# Redesigning a nanobody against the S1 domain of polyribonucleotide nucleotidyltransferase

The surface this nanobody covers is a patch of β-strands and adjoining loops, where aromatic and aliphatic side chains lie among charged ones. It belongs to the target, the S1 motif domain of polyribonucleotide nucleotidyltransferase from Magnetococcus marinus. Every structure and every verdict on binding below comes from computation, not from experiment.

Target sequence: GQVYEGKVVRITDFGAFVNILPNKDGLVHISQLANRRVQNVTDVVKEGDVVTVKVLDVDRQGRVKLTMK

Starting nanobody: DVQLVESGGGLVQPGGSLRLSCAASGRTISDYVVGWFRQAPGKEREFVVAIVLDYAFYDAVSLEGRFTISRDNAKNTVYLQINSLRPEDTAVYYCASVDIWKKTGSLRDVGQYYWGQGTLVTVSS

Co-folded model of the target and the binder:
Amino acid sequence: GQVYEGKVVRITDFGAFVNILPNKDGLVHISQLANRRVQNVTDVVKEGDVVTVKVLDVDRQGRVKLTMK
Amino acid sequence: DVQLVESGGGLVQPGGSLRLSCAASGRTISDYVVGWFRQAPGKEREFVVAIVLDYAFYDAVSLEGRFTISRDNAKNTVYLQINSLRPEDTAVYYCASVDIWKKTGSLRDVGQYYWGQGTLVTVSS
């Protein structure tokens, strides 16, 4: 549930990786980019954008799943 | 490292169906991009579909109607159900995988995947 301002550091077809803390990146899956169907990740974000994200889940390896909704 | 073994290919008539399997070992595949590419004679290996987390990403909308990707985590296996087979679907089908957190760029880019050996699908009249 924690909210961060993060910087988009990497774009893929399936989502955007967002740096939320020093040396900590999370993934915003394409389904989590907006409250509508998103066709391409780059329709919503681009590398370098600062976005507001909320933590959905942290796995056992410390990998963070994020949402922009 | 993950090892991938495809199975389920064969000779089928147009209009038929096949279910391809990609059994993984060494790693839990739910943490991976897992997908299928195919290579027809004389052509480059082309992207078909991948599953990332719970979502499928198809190369084209027309494939989505005939191809269905699924994952069985208990068996550590990804399936490709191919319906309404056509002669143009004839190809060697390759299972491909890469850690979700290491993938860059487009799912179509072949350079980061671990590959299976391929399974031949032949559609003939």

Residues are numbered sequentially along each chain, without an antibody numbering scheme. At the start, the binder's Val33 in CDR1, Val52 and Phe57 in CDR2, and Ile100, Lys103 and Leu107 in CDR3 surround the target's Phe14. The binder's Trp101 lies against the strands, and the CDR3 residues that follow run along the target from Arg10 to Asp13.

Each round applies a set of binder edits to the baseline, meaning the best design so far, and is judged against it.

## Round 1: Leu53→Ile/Tyr55→Trp/Ile100→Arg

Leu53→Ile/Tyr55→Trp/Ile100→Arg is predicted to destabilize the complex severely, and the baseline stands. In the starting design, CDR2's Leu53 and Tyr55 rest on the target's His29, Tyr55 also touches Ser31, and CDR3's Ile100 meets the target's Phe14. The variant has no reliable pose from which to read new contacts. A charged arginine in the nonpolar cluster is a plausible cause, though the reshaped CDR2 side chains may contribute.

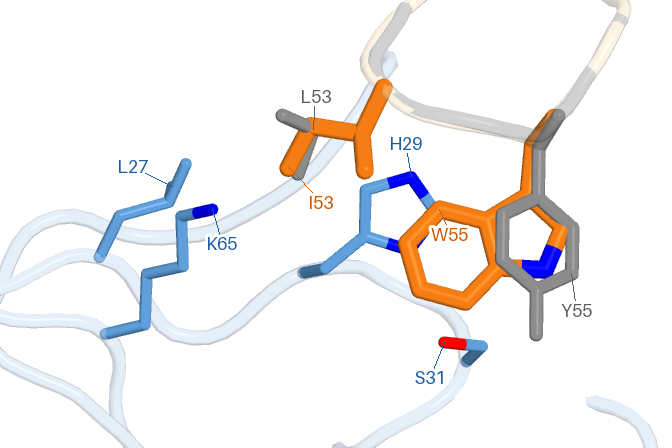
Tyr55→Trp and Leu53→Ile laid onto the earlier pose near the target's Leu27, His29, Ser31 and Lys65, with old side chains gray, new ones orange and target residues blue. In every panel, a dashed line is a polar contact in that particular model; the text follows the consensus of the predictions, so the two can differ.

## Round 2: Phe57→Tyr/Trp101→Val/Ser106→Tyr/Arg108→His

With Phe57→Tyr/Trp101→Val/Ser106→Tyr/Arg108→His, the nanobody is far less likely to bind, by the model, and no dependable pose emerges. The baseline's Trp101 spreads over the target's Phe17, Gly26, Leu27, Arg63 and Val64, an area valine probably cannot cover. Tyrosine also replaces the small Ser106, which hydrogen-bonds to the target's Asp13, so the blame may be shared.

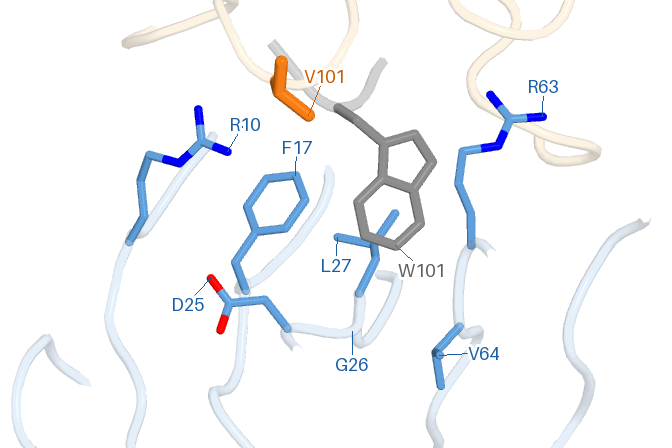
Trp101→Val with the target's Arg10, Phe17, Asp25, Gly26, Leu27, Arg63 and Val64.

## Round 3: Leu53→Trp/Val98→Asn/Val110→Glu

Leu53→Trp/Val98→Asn/Val110→Glu is predicted to weaken binding and is set aside. Yet the binder's Trp53 keeps leucine's contact with the target's His29 and extends to Leu27 and Lys65, while the binder's Trp101 gains the target's Asp25. CDR3 positions 98 and 110 have no lasting contact with the target before or after. The contacts do not explain the decline.

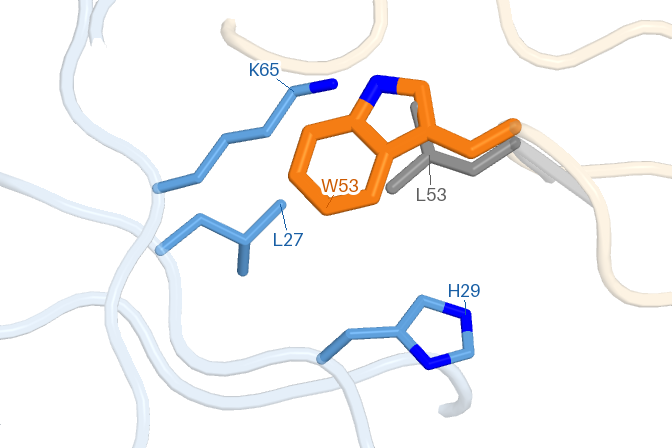
Leu53→Trp beside the target's Leu27, His29 and Lys65.

## Round 4: Asp31→Leu/Phe57→Ser/Thr104→Ser/Leu107→His

Asp31→Leu/Phe57→Ser/Thr104→Ser/Leu107→His is predicted to bind much worse, leaving the baseline unchanged and giving no trustworthy pose. The binder's Phe57 and Leu107 both lie against the target's Phe14, and polar replacements probably deprive that ring of nonpolar cover. The other edits alter Thr104, which leans on the target's Arg10, and CDR1's Asp31, which only grazes Gln61.

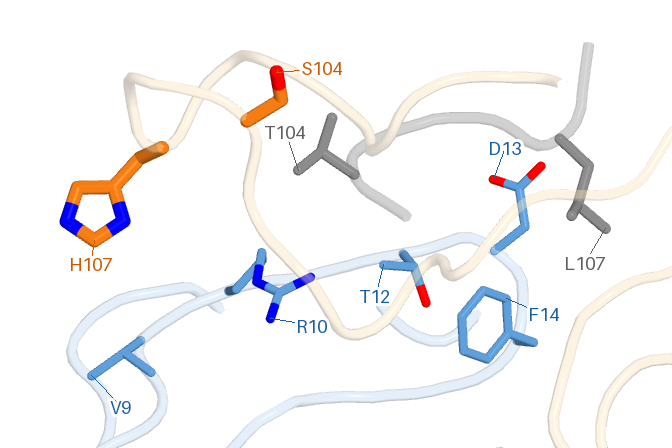
Leu107→His and Thr104→Ser laid onto the earlier pose near the target's Val9, Arg10, Thr12, Asp13 and Phe14.

## Round 5: Leu53→Trp/Lys103→Phe/Gly111→Ala

Leu53→Trp/Lys103→Phe/Gly111→Ala is predicted to strengthen binding and becomes the baseline. The binder's Trp53 again spans the target's Leu27, His29 and Lys65. Phe103 keeps lysine's backbone hydrogen bond to the target's Arg10 and its contact with Phe14, and adds Thr12. Ala111 stays off the interface. Elsewhere, the binder's Asp31 forms a salt bridge with the target's Arg63, and the binder's Gly105 gains a backbone hydrogen bond with the target's Ile11.

An uncharged ring may suit the neighborhood of Phe14 and Arg10 better than a positive lysine, but no edit is isolated. Trp53 makes the same contacts here as in round 3, with the opposite outcome, so the accompanying edits evidently matter.

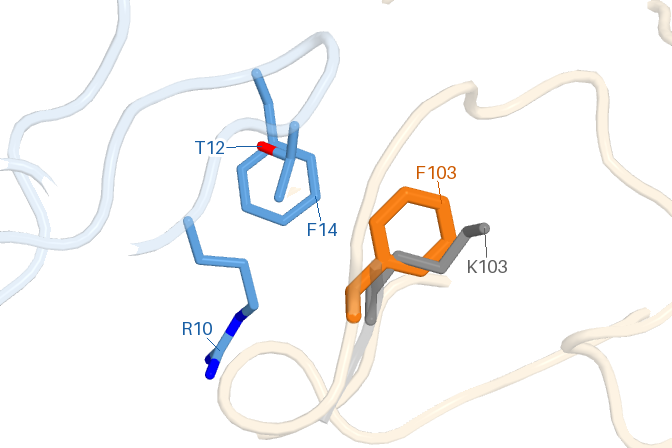
Lys103→Phe beside the target's Arg10, Thr12 and Phe14.

## Round 6: Trp101→Leu/Ser106→Arg

Trp101→Leu/Ser106→Arg is predicted to weaken binding greatly and is not kept. The binder's Leu101 loses tryptophan's contacts with the target's strands and merely brushes Arg10. Arg106 touches the target's Asp13 but, despite the opposite charges, forms no salt bridge and loses serine's hydrogen bond.

The whole pose shifts. The binder's Trp53 leaves His29 for the target's Arg63 and Val64, the binder's Val33 leaves Phe14, and the Asp31 salt bridge breaks. This suggests that the replaced residues help hold the nanobody in position.

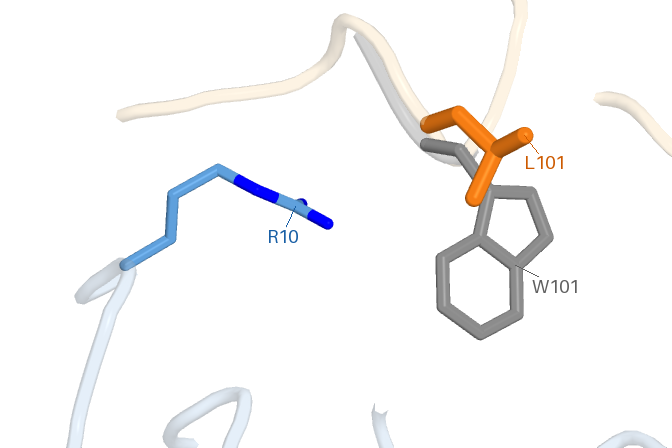
Trp101→Leu near the target's Arg10, with the old binder laid onto the new pose.

## Round 7: Ile100→Val/Leu107→Phe

The pair Ile100→Val/Leu107→Phe is predicted to stabilize the complex, and both edits join the baseline. The binder's Val100 still touches the target's Phe14. Phe107, like leucine, lies against Asp13 and Phe14 and makes a backbone hydrogen bond to Asp13.

With the partners unchanged, the gain may come from a better fit around Phe14, one side chain shrinking as the other becomes aromatic. It comes even though the binder's Thr104 loosens from Arg10 and its Asp31 approaches the target's like-charged Asp59.

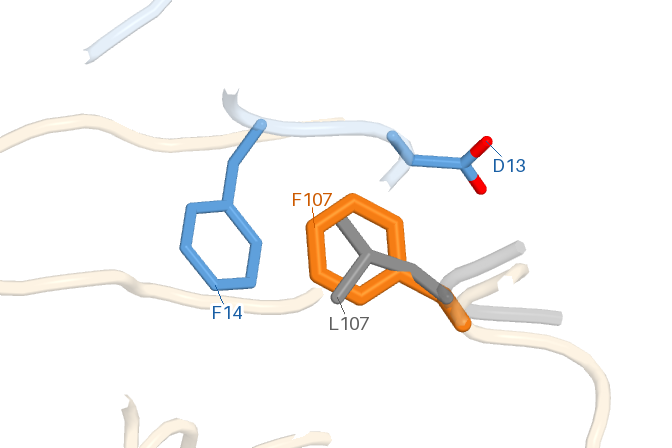
Leu107→Phe beside the target's Asp13 and Phe14.

## Round 8: Tyr55→Phe/Phe103→Pro/Phe107→Thr/Arg108→Leu

Tyr55→Phe/Phe103→Pro/Phe107→Thr/Arg108→Leu makes the nanobody much less likely to bind, by the model, and is discarded. No reliable pose is found. The edits remove the rings of Phe103 and Phe107 from the target's Phe14, along with the Tyr55 hydroxyl, which in this baseline hydrogen-bonds to the target's Ser31. Proline also lacks a backbone NH and may distort CDR3. Any of these could account for the result.

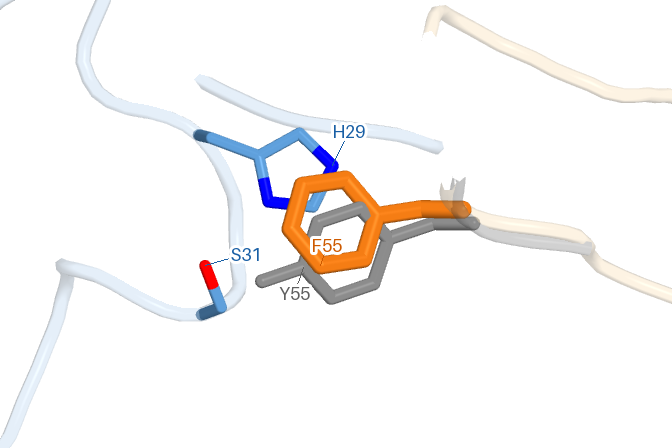
Tyr55→Phe laid onto the earlier pose near the target's His29 and Ser31.

## Round 9: Val33→Met/Asp99→Glu/Ser106→Ala/Arg108→Thr

For Val33→Met/Asp99→Glu/Ser106→Ala/Arg108→Thr, the prediction is far worse binding, so the baseline holds. The binder's Met33 loses valine's contact with the target's Phe14, and Glu99 loses aspartate's salt bridge with Arg63. Ala106 has no hydroxyl to offer the target's Asp13, and Thr108 gives up a glancing contact with that residue. Even edits that preserve charge or nonpolar character can change a side chain's reach enough to break a contact.

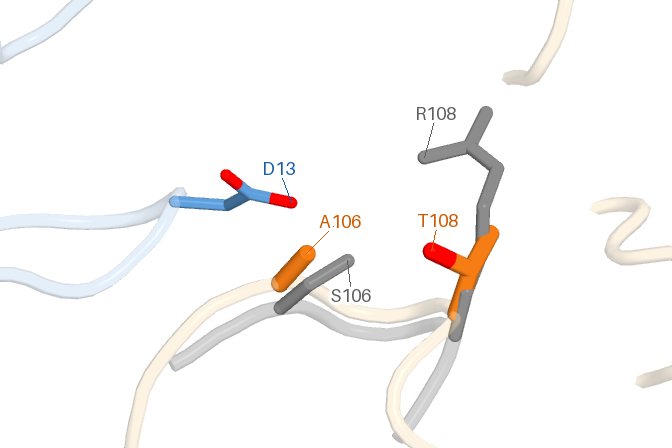
Ser106→Ala and Arg108→Thr near the target's Asp13.

## Round 10: Phe57→Gly/Phe103→Leu

Phe57→Gly/Phe103→Leu is predicted to destabilize the complex substantially and is dropped. Without a side chain, binder position 57 no longer reaches the target's Phe14 or Ile30. Leu103 still touches Phe14 and makes a backbone hydrogen bond to Arg10, but lets go of Thr12. The binder's Trp53 and Trp101 also lose His29 and Lys65, respectively. A new salt bridge from the binder's Arg108 to the target's Asp13 apparently cannot make up for the lost packing.

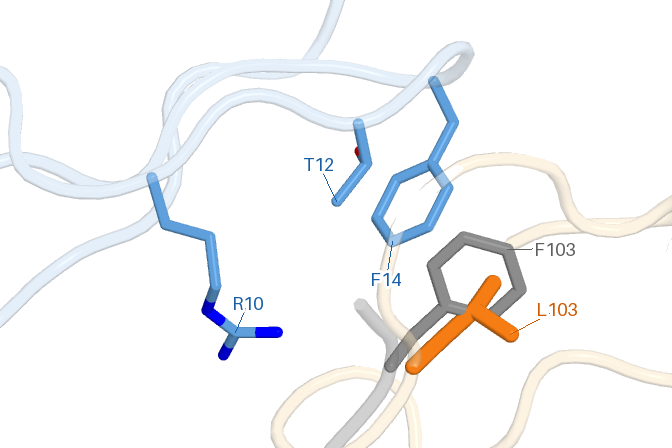
Phe103→Leu beside the target's Arg10, Thr12 and Phe14.

## Round 11: Trp53→Phe/Phe57→Trp/Trp101→Tyr/Thr104→Tyr

Trp53→Phe/Phe57→Trp/Trp101→Tyr/Thr104→Tyr is predicted to weaken binding sharply, and the baseline remains. The binder's Phe53 loses the target's His29, and Trp57 loses Ile30. Tyr101 retains Phe17, Leu27 and Arg63 and hydrogen-bonds to the backbone of Val64, but no longer packs against Val64 or Lys65. Tyr104, like threonine, only skims the target's Arg10 and Thr12. The aromatic side chains do not seem interchangeable here, probably because each site fits a particular ring shape.

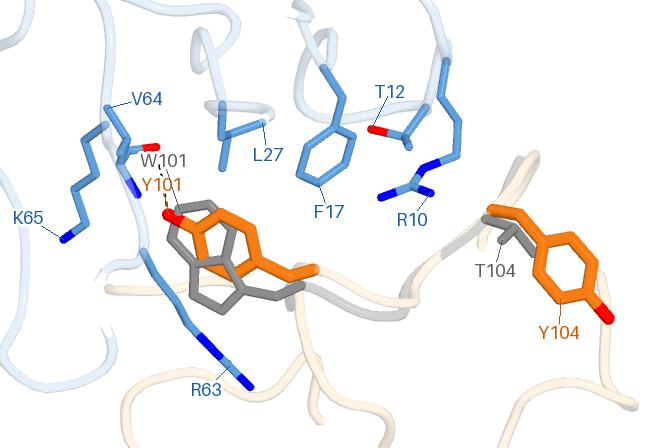
Trp101→Tyr and Thr104→Tyr with the target's Arg10, Thr12, Phe17, Leu27, Arg63, Val64 and Lys65.

## Round 12: Tyr55→Phe/Phe103→His

Carrying Tyr55→Phe/Phe103→His, the nanobody is predicted to bind far worse, and neither edit is retained. The binder's Phe55 still rests on the target's His29 and Ser31 but cannot hydrogen-bond to Ser31. The smaller, more polar His103 keeps Phe14 and makes a backbone hydrogen bond to Arg10, while losing Thr12. The binder's Trp101 and Ser106 lose their hydrogen bonds to the target's Arg10 and Asp13, suggesting a disturbance that spreads along CDR3.

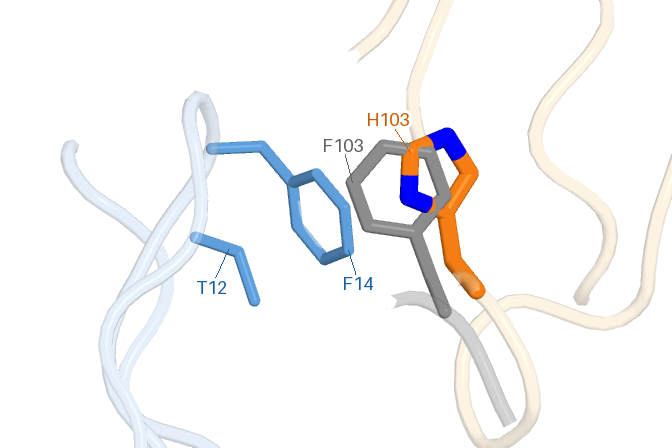
Phe103→His beside the target's Thr12 and Phe14.

## Round 13: Val52→Ala/Phe57→Leu/Trp101→Ile

Val52→Ala/Phe57→Leu/Trp101→Ile is much less likely to bind, by the model, and yields no credible pose, so the baseline stays. Each replacement is nonpolar but smaller. The binder's Val52 and Phe57 shrink beside the target's Phe14, and Trp101 shrinks over the strands bearing Phe17 and Leu27. Nonpolar character is probably insufficient without the volume to fill these sites.

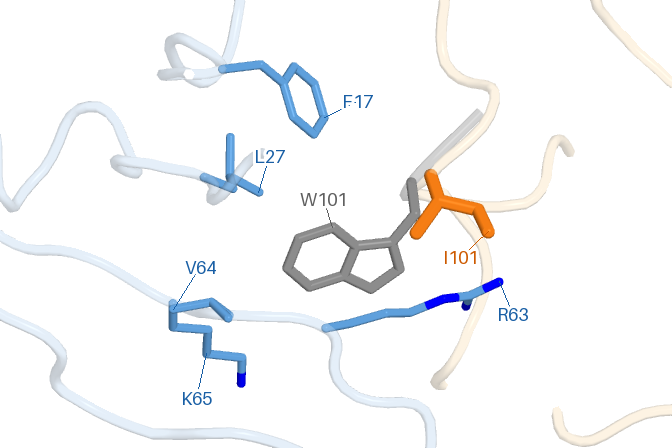
Trp101→Ile laid onto the earlier pose near the target's Phe17, Leu27, Arg63, Val64 and Lys65.

## Round 14: Val100→Ile/Ser106→Gly

Val100→Ile/Ser106→Gly is predicted to destabilize the complex greatly and is left behind. The binder's Ile100, a return to the starting residue, still touches the target's Phe14. Gly106 loses the hydrogen bond to the target's Asp13, and the binder's Trp101 slips off Lys65. The missing hydroxyl and glycine's flexibility are likely causes, although isoleucine may also fit less well now that position 107 is phenylalanine.

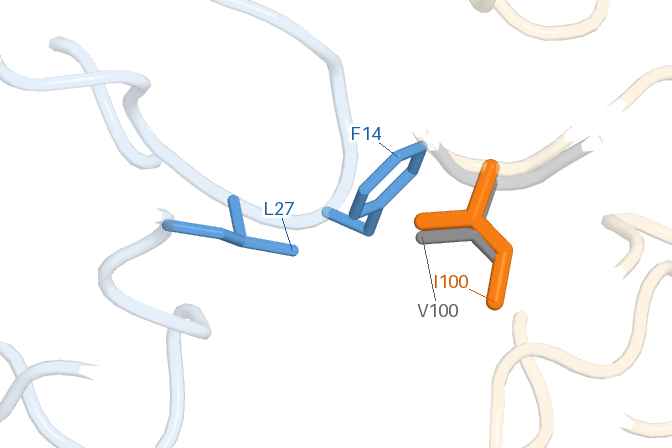
Val100→Ile near the target's Phe14 and Leu27.

## Round 15: Tyr55→Phe/Phe103→Ile/Gly105→Pro

Much weaker binding is predicted for Tyr55→Phe/Phe103→Ile/Gly105→Pro, which has no dependable pose and does not replace the baseline. The binder's Gly105 pairs backbone to backbone with the target's Asp13, and proline's rigid ring and missing NH could disrupt that pairing. The Tyr55 hydroxyl and the Phe103 ring disappear too, so proline cannot be singled out.

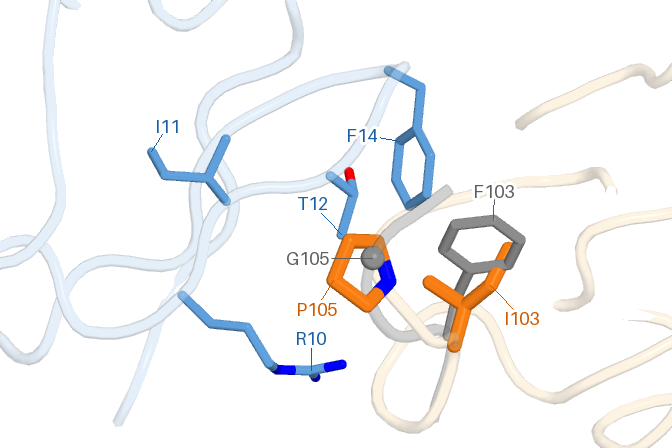
Phe103→Ile and Gly105→Pro with the target's Arg10, Ile11, Thr12 and Phe14.

## Round 16: Tyr55→Phe/Phe57→Leu/Phe103→Tyr/Gly105→Ala

Tyr55→Phe/Phe57→Leu/Phe103→Tyr/Gly105→Ala is predicted to bind far worse and is not adopted. Each edit looks mild, yet together they leave no convincing pose. Where the binder's Gly105 meets the target's backbone, even a methyl group may be too much. The other edits remove the hydroxyl that bonds to the target's Ser31 and alter the cover around Phe14.

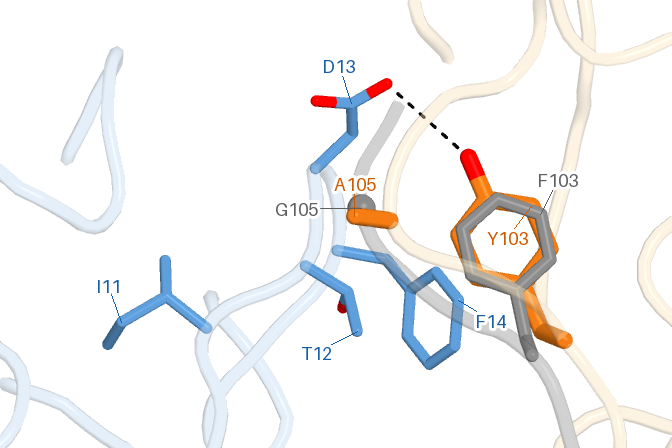
Phe103→Tyr and Gly105→Ala with the target's Ile11, Thr12, Asp13 and Phe14.

## Round 17: Tyr32→Asp/Val98→Gly/Ser106→Thr/Val110→Gln

Tyr32→Asp/Val98→Gly/Ser106→Thr/Val110→Gln is more likely to bind, by the model, and takes over as the baseline. The binder's Thr106 preserves the hydrogen bond to the target's Asp13, and its branched side chain may steady the loop. Position 32 in CDR1 and positions 98 and 110 in CDR3 have no persistent target contact in either design. The contacts leave this gain unexplained, and no single edit can be credited.

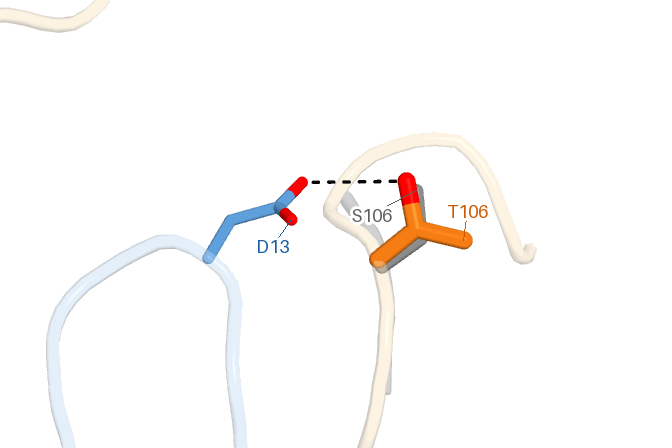
Ser106→Thr beside the target's Asp13.

## Round 18: Tyr55→Gln/Phe103→Leu

Tyr55→Gln/Phe103→Leu is predicted to weaken binding severely, so the baseline is kept. No reliable pose emerges. Glutamine can form hydrogen bonds but lacks the ring that the binder's Tyr55 sets against the target's His29, and Leu103 removes a ring from beside Phe14. Either loss may be responsible.

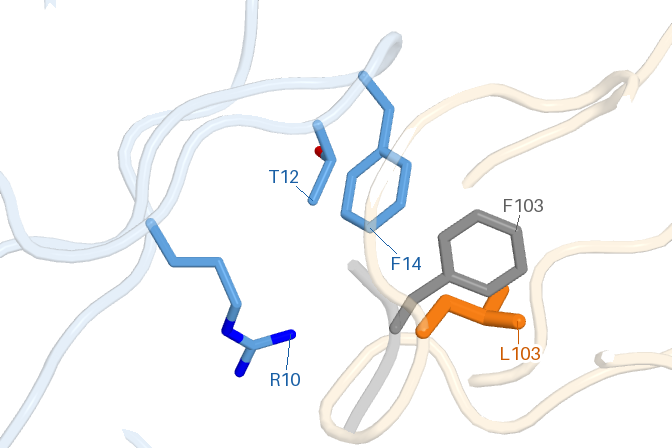
Phe103→Leu with the target's Arg10, Thr12 and Phe14.

## The resulting design

The best design is the one from round 17, which also carries the edits of rounds 5 and 7. It is predicted to bind far better than the starting nanobody, and its interface is modelled with confidence.

Final nanobody: DVQLVESGGGLVQPGGSLRLSCAASGRTISDDVVGWFRQAPGKEREFVVAIVWDYAFYDAVSLEGRFTISRDNAKNTVYLQINSLRPEDTAVYYCASGDVWKFTGTFRDQAQYYWGQGTLVTVSS

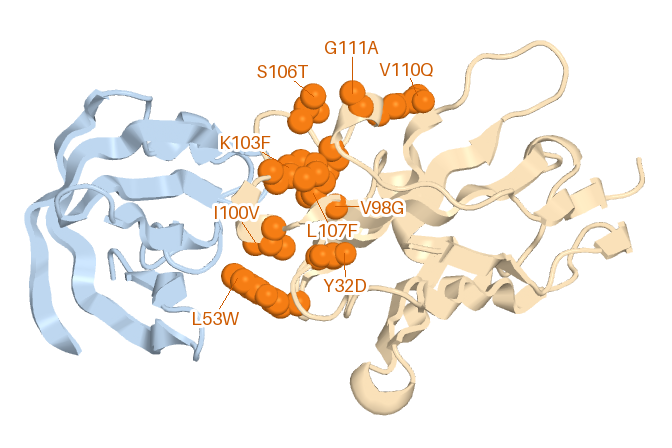
The whole final complex, with the target pale blue, the binder pale orange and side chains that differ from the start shown as orange spheres.

## What this target wants from a binder

The predictions favor a close nonpolar shell around the target's Phe14, formed by the binder's Val33, Val52, Phe57, Val100, Phe103 and Phe107. Over the strands they favor large, flat rings: Trp101 across the target's Phe17, Leu27, Arg63, Val64 and Lys65, and Trp53 across Leu27, His29 and Lys65. Binder position 55 appears to need both the ring and the hydroxyl of tyrosine, for the target's His29 and Ser31.

Along the target's Arg10 to Asp13, the predictions favor backbone hydrogen bonds from binder positions 101, 103, 105 and 107, with glycine at 105 and a small hydroxyl-bearing serine or threonine at 106. The binder's Asp31 supplies a salt bridge to the target's Arg63, though it sits close to Asp59.

The modelled outcomes argue against adding charged or polar side chains around Phe14, placing proline in the contacting stretch of CDR3, and removing the hydroxyl at 106. Every variant that replaces Tyr55, Phe57 or Trp101 is predicted to bind far worse. Because the edits always come in groups, these preferences are inferences from recurring patterns.